# Side-chain preferences of a minibinder against chloroplast IF-1

The target is the chloroplastic translation initiation factor IF-1 from Mesangiospermae.

Target sequence: MKEQKLIHEGLITESLPNGMFRVRLDNEDLILGYVSGRIRRSFIRILPGDRVKIEVSRYDSTRGRIIYRLRNKDSND

Starting minibinder sequence: GMAEVSRRTGAAYDFFDAAEEGELDEEEVRRGLRRVRRFRRYLVRLLRRDRRLTEADRESIRASILMLEYFERELPIRIRELAEERRRREGQ

This is the structural model for those sequences.
Amino acid sequence: MKEQKLIHEGLITESLPNGMFRVRLDNEDLILGYVSGRIRRSFIRILPGDRVKIEVSRYDSTRGRIIYRLRNKDSND
Amino acid sequence: GMAEVSRRTGAAYDFFDAAEEGELDEEEVRRGLRRVRRFRRYLVRLLRRDRRLTEADRESIRASILMLEYFERELPIRIRELAEERRRREGQ
Repeated sequence: MKEQKLIHEGLITESLPNGMFRVRLDNEDLILGYVSGRIRRSFIRILPGDRVKIEVSRYDSTRGRIIYRLRNKDSND
Repeated sequence: GMAEVSRRTGAAYDFFDAAEEGELDEEEVRRGLRRVRRFRRYLVRLLRRDRRLTEADRESIRASILMLEYFERELPIRIRELAEERRRREGQ
């Protein structure tokens, strides 16, 4: 019925080569994400410590597409 | 070299994004999937031939292979969706 991907939030824990990142989801899962072209073209840099929204496949929940960098104040700014 | 691996990996990401965002028709997605498979097979051969790759290079290649395998599982689903949409338009 729904074709929508599941969108999770998580923390970038490690930068990997080729636009990939390790992401700890808020549910504690550790997955691999790649940075969407939209983000790459927007001059947005993703760094360890950033919070992101990641689109996760219904068929492989260990991988996803990073679609948004959250403007994050969780370090108690 | 590794610069080419990085560039082609980025191109694969751009292709997958376009497919997921509905920017490509069925034929374009099918053609892109063939390129993804060919690139993954090339990376597997590169990794196996041990042509003086550093450990960092190997990890980078492995990461790319993992993401390409994910694309290879997801893209056939997208192709089926597009084929169904096309048949609906053409079959009336």

All structures and binding outcomes described here come from computation, not measurement.

## Around target Y34 and R65

The first variant carries the binder mutation F71T, and its predicted effect is negative. In helix 3, F71 rests against target Y34, whereas threonine finds no lasting partner. Other contacts shift too, but the lost aromatic packing is the likeliest cause. The starting design remains the parent sequence, the best so far, from which each variant is made and against which it is judged.

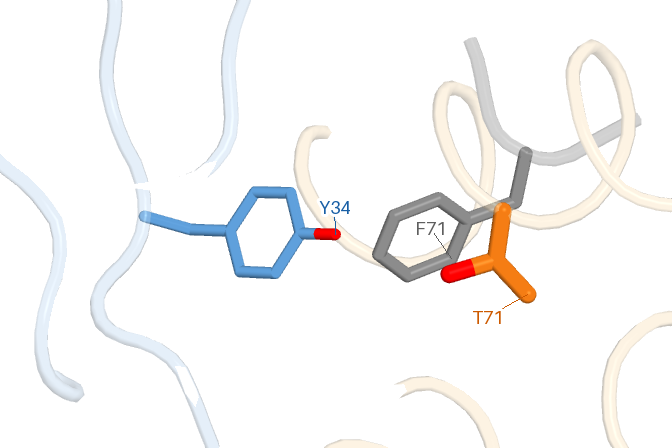
F71T beside target Y34, with the old side chain in gray, the new one in orange and the target in blue. In every panel, a dashed line is a polar contact in that particular model; a bond that most other predictions lack is treated as absent in the text.

With D17G, S60N and S64Q together, predicted binding is far weaker. In the parent sequence, D17 of helix 1 forms a salt bridge with target R65 and hydrogen bonds with target Y34 and the backbone of G37, while both helix 3 serines bond to target N18. The variant cannot be placed reliably on the target. Losing the aspartate network is a plausible cause, though the mutations are not separated.

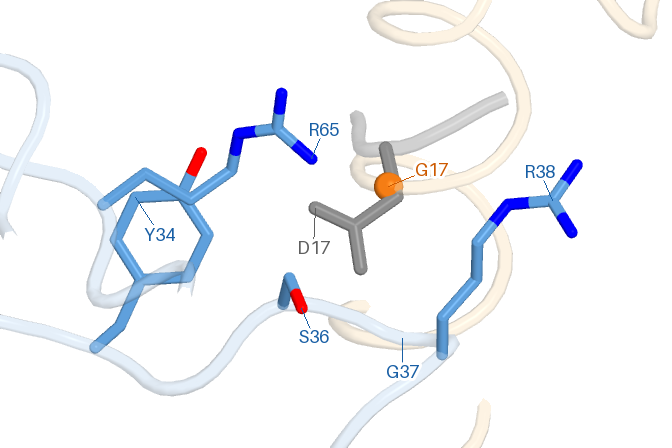
D17G with target Y34, S36, G37, R38 and R65.

E21D has a positive predicted effect and enters the parent sequence. Both acids at this helix 1 position form salt bridges with target R38 and R65, so the contacts do not explain the gain. The shorter aspartate may give up less flexibility on pairing.

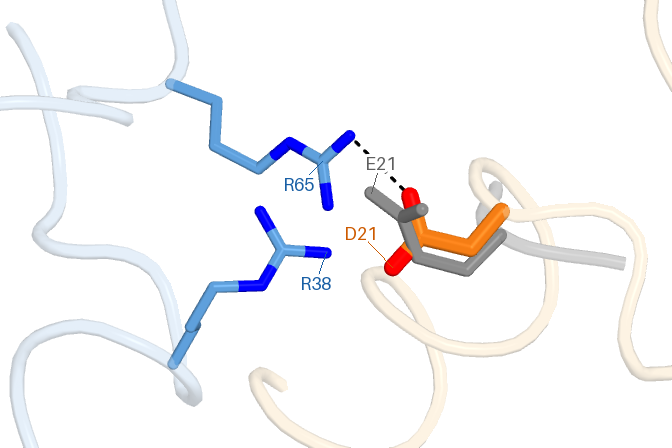
E21D alongside target R38 and R65.

## The surface near target R63, and neighboring sites

Combining Y13I with Y70W makes predicted binding stronger, and both are carried forward. In helix 1, isoleucine still meets target Y34 but gives up contact with target R40 and a hydrogen bond to the N18 backbone. In helix 3, Y70 lies against target D60 and R63, while tryptophan spreads across target Y34, S57, R63 and G64. Its broader ring may outweigh the losses at position 13.

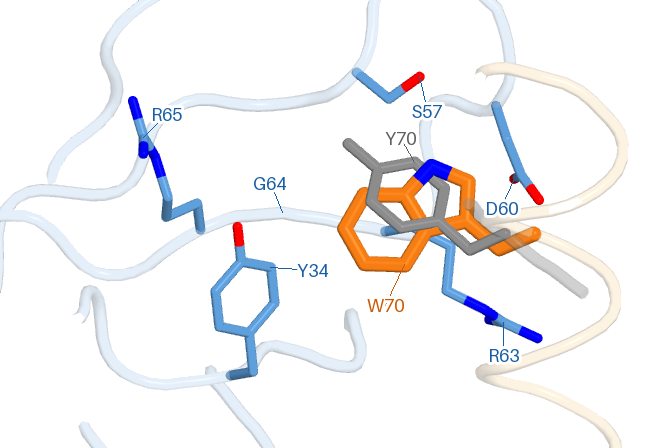
Y70W among target Y34, S57, D60, R63 and G64.

The reversal W70Y, made alone, gives weaker predicted binding. Tyrosine keeps target Y34 and R63 but no longer reaches S57 or G64. This isolates a benefit of tryptophan, probably its wider coverage, and W70 stays.

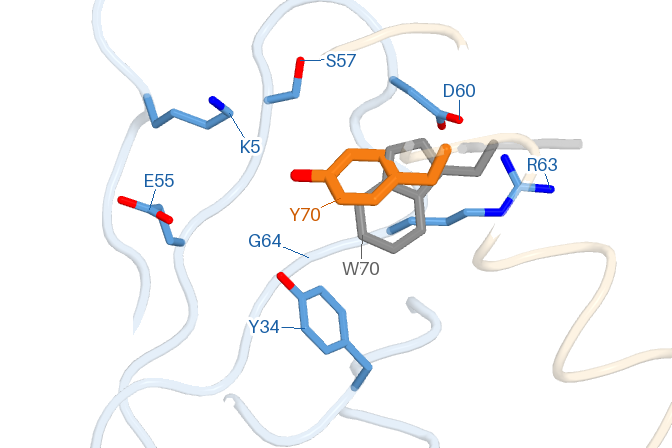
W70Y with target Y34, S57, R63 and G64.

S6Q and R73N leave predicted binding about the same and are not adopted. Glutamine in helix 1 preserves the serine's hydrogen bond to target N18. In helix 3, asparagine loses the salt bridge to target D60 but also removes a positive charge near target R63, so the two changes may offset each other.

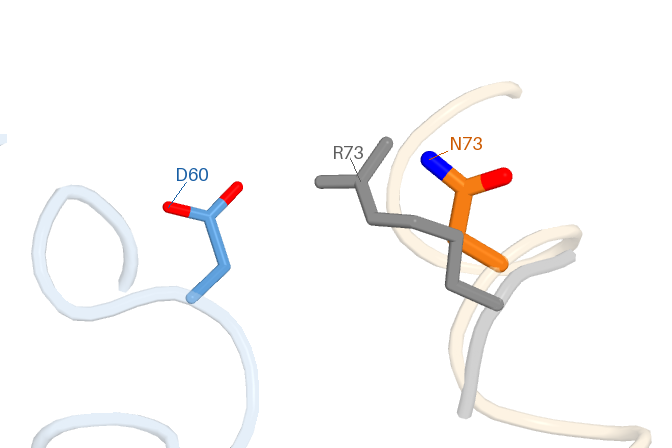
R73N next to target D60.

For D17M, the predicted effect is strongly negative, and no trustworthy bound arrangement emerges. Methionine cannot reproduce the aspartate's salt bridge to target R65 and is a poor substitute in its hydrogen bonds to target Y34 and G37. This single mutation suggests that the polar network is central to the interface, and D17 is retained.

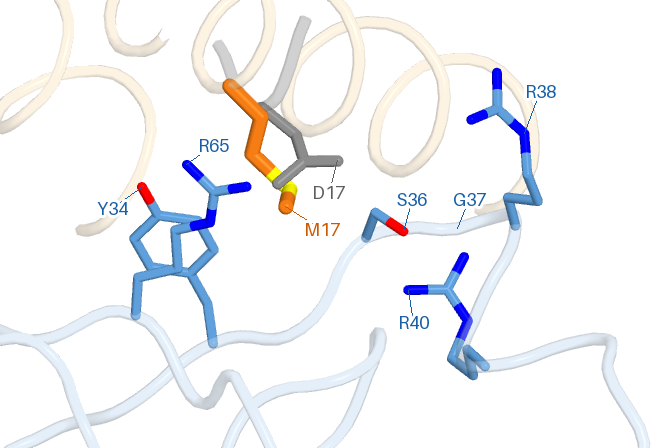
D17M amid target Y34, S36, G37 and R65.

A variant bearing V5T, S6L and E74L is predicted to bind more weakly and is set aside. In helix 1, threonine loses a marginal contact with target N18, and leucine only grazes that residue where serine forms a hydrogen bond. In helix 3, E74 bonds to target S57 and leans on Y59, whereas leucine simply rests against S57. Either lost hydrogen bond could contribute, as could accompanying shifts around target P17 and M20.

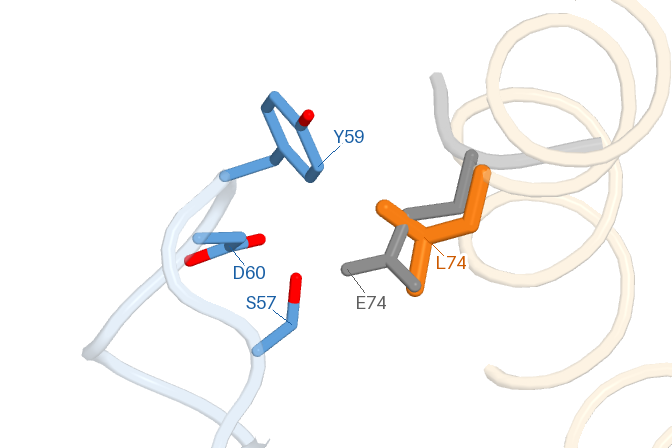
E74L with target S57, Y59 and D60.

S64L, W70S and R73E together have a large negative predicted effect, leaving the parent sequence unchanged. They replace a hydrogen-bond partner of target N18, remove the broad ring over target R63, and put an acid where arginine pairs with target D60. Each could be costly, but without a dependable model of the complex their shares are unknown.

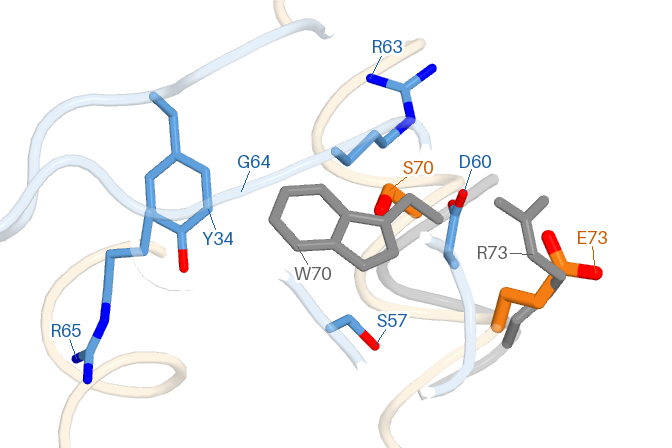
W70S and R73E near target Y34, S57, D60 and R63.

W70M alone makes predicted binding much weaker. Methionine holds on to target R63 but loses Y34, S57 and G64. A flexible hydrophobic chain apparently cannot stand in for a wide, flat ring, and the parent sequence keeps tryptophan.

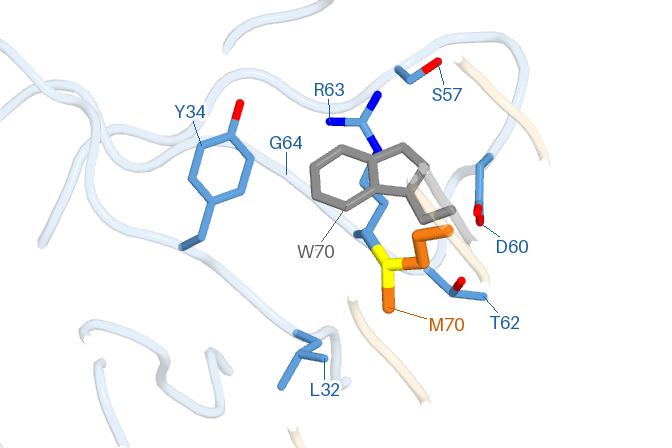
W70M with target Y34, S57, R63 and G64.

## The target N18 loop and the edges near K5 and Y59

With G10Y, predicted binding is stronger, and the mutation joins the parent sequence. Glycine at this helix 1 position has no persistent contact. Tyrosine lies against target N18 and G19 and hydrogen bonds to the G19 backbone, so it probably helps by offering the loop both a flat surface and a polar group.

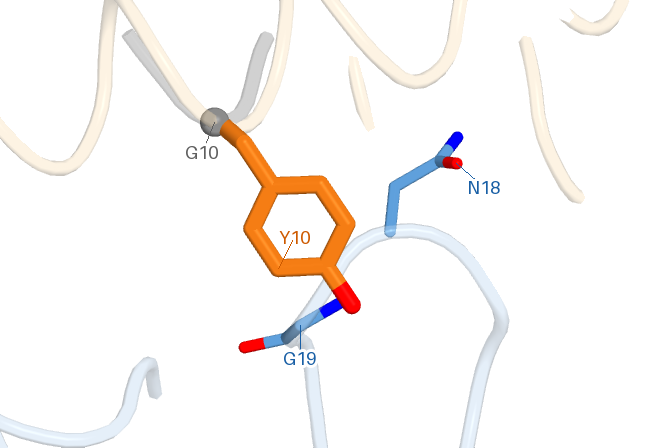
G10Y beside target N18 and G19.

The predicted effect of E20T is neutral, and it is not kept. Glutamate in helix 1 only brushes target K5, Y34 and R65, while threonine settles against R65, seemingly an even exchange.

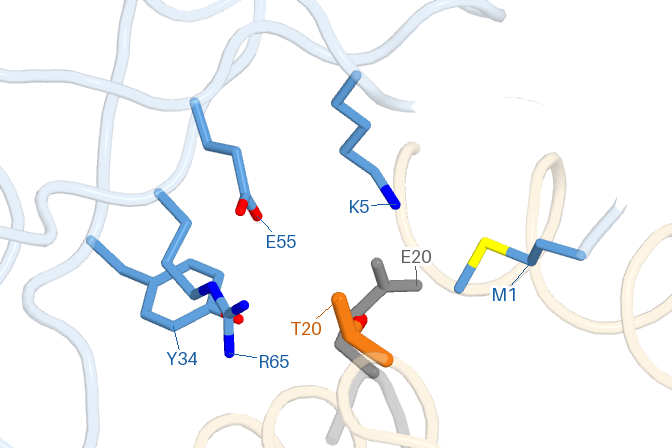
E20T with target K5, Y34, E55 and R65.

E81Q makes no appreciable difference to predicted binding, so the parent sequence stands. The helix 3 glutamate has no stable partner and glutamine only skims target Y59, consistent with a peripheral position.

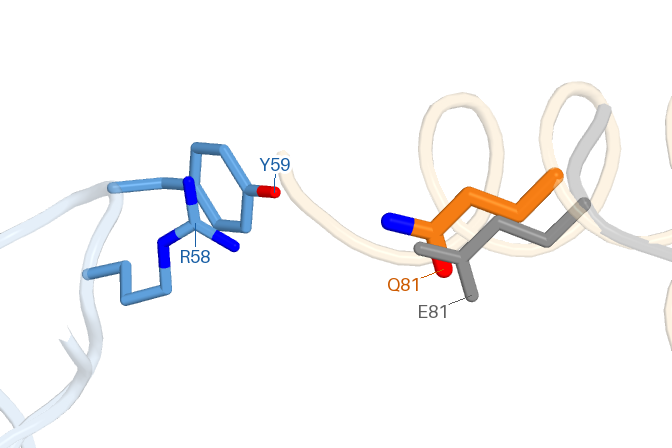
E81Q near target R58 and Y59.

Pairing D50E with E74M has a negative predicted effect, and neither is retained. Binder position 50, in a loop, makes no sustained target contact with either side chain. Methionine at 74 stays against target Y59 but loses the hydrogen bond to S57. That is the more visible explanation, although an indirect effect of D50E is possible.

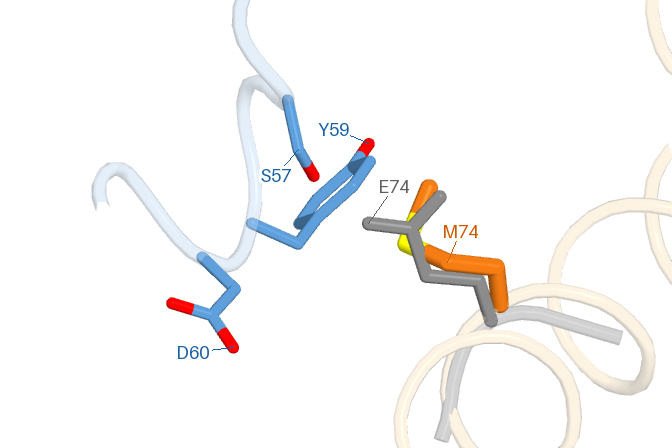
E74M with target S57, Y59 and D60.

I13Y, a return to the starting residue, yields stronger predicted binding and is carried forward. Both side chains contact target Y34, but tyrosine restores the hydrogen bond to the target N18 backbone, a likely source of the gain. Nearby, binder D14 gains a salt bridge to target R41, while D17 loses some packing. The earlier gain from Y13I with Y70W thus probably comes despite the isoleucine.

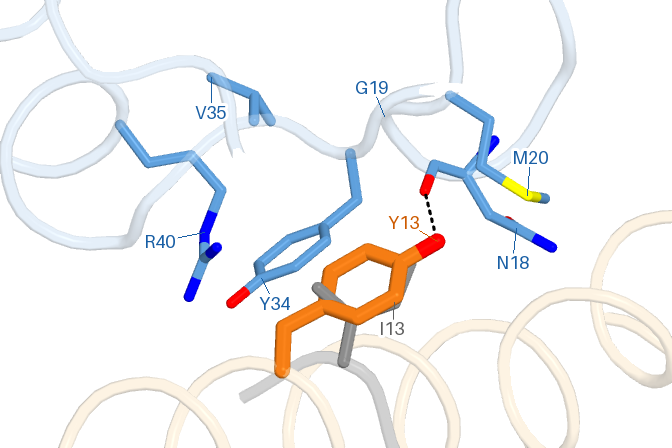
I13Y among target N18, G19, Y34 and R40.

Predicted binding is essentially unchanged by E20Q and S64V, which are left out. In the current parent sequence, E20 forms a salt bridge with target K5, whereas glutamine makes only glancing contact with K5 and R65. Serine and valine at 64 both sit at the fringe of target N18 and M20. New contacts from binder L66 and M67 to target R63 may balance the losses.

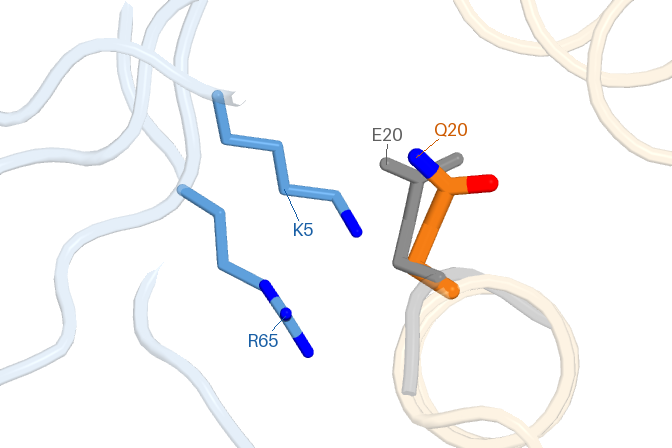
E20Q beside target K5 and R65.

Together, E20T, S64I and E74L have a positive predicted effect, and all are adopted. T20 exchanges the salt bridge to target K5 for a hydrogen bond from its own backbone. I64 remains in light contact with target N18 and M20, and L74 rests on target S57, giving up the hydrogen bond there and the contact with Y59. Binder L66 and M67 now lie against target R63, while W70 leaves target Y34 and S57 and bonds to the D60 backbone. Since E20T is neutral in an earlier background and E74L also occurs in a variant with weaker predicted binding, the gain may reflect a joint repacking of helix 3, and no single mutation can be credited.

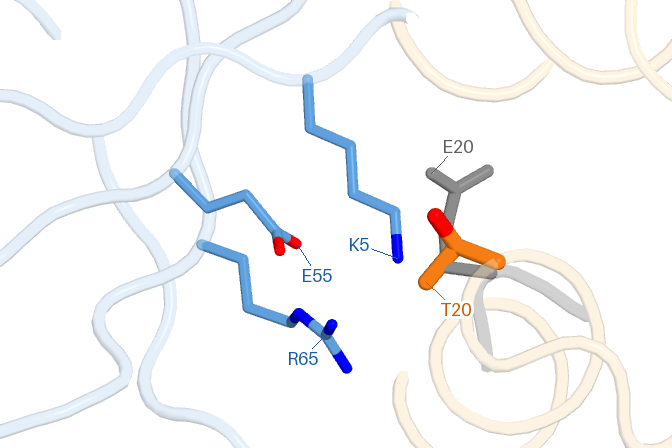
E20T with target K5, E55 and R65.

## The interface as a whole

This last variant is the best overall, with a confidently modelled interface and far stronger predicted binding than the starting design. It carries G10Y, E20T, E21D, S64I, Y70W and E74L.

Final sequence: GMAEVSRRTYAAYDFFDAATDGELDEEEVRRGLRRVRRFRRYLVRLLRRDRRLTEADRESIRAIILMLEWFERLLPIRIRELAEERRRREGQ

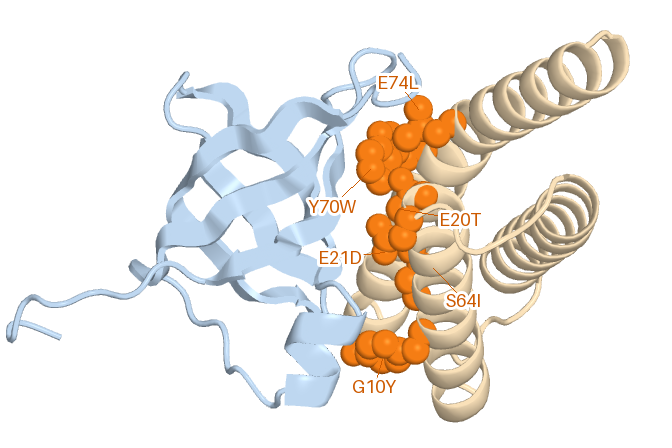
The final complex, with the target in pale blue, the binder in pale orange and side chains that differ from the start as orange spheres.

On binder helix 1, the predictions favor acids facing the target's arginines: D17 above all, aspartate over glutamate at 21, and D14, which is never varied, opposite target R40 and R41. They also favor tyrosines at 10 and 13, which combine packing with hydrogen bonds to the backbone of the target N18 loop. On helix 3, they favor aromatic rings, with tryptophan at 70 over target R63 and G64 and phenylalanine at 71 against target Y34.

Binder positions 20 and 81 appear tolerant, while hydrophobic residues at 64 and 74 are favored only in a particular combination. The predictions argue most clearly against replacing D17 with a nonpolar residue or shrinking the aromatic side chains at 70 and 71.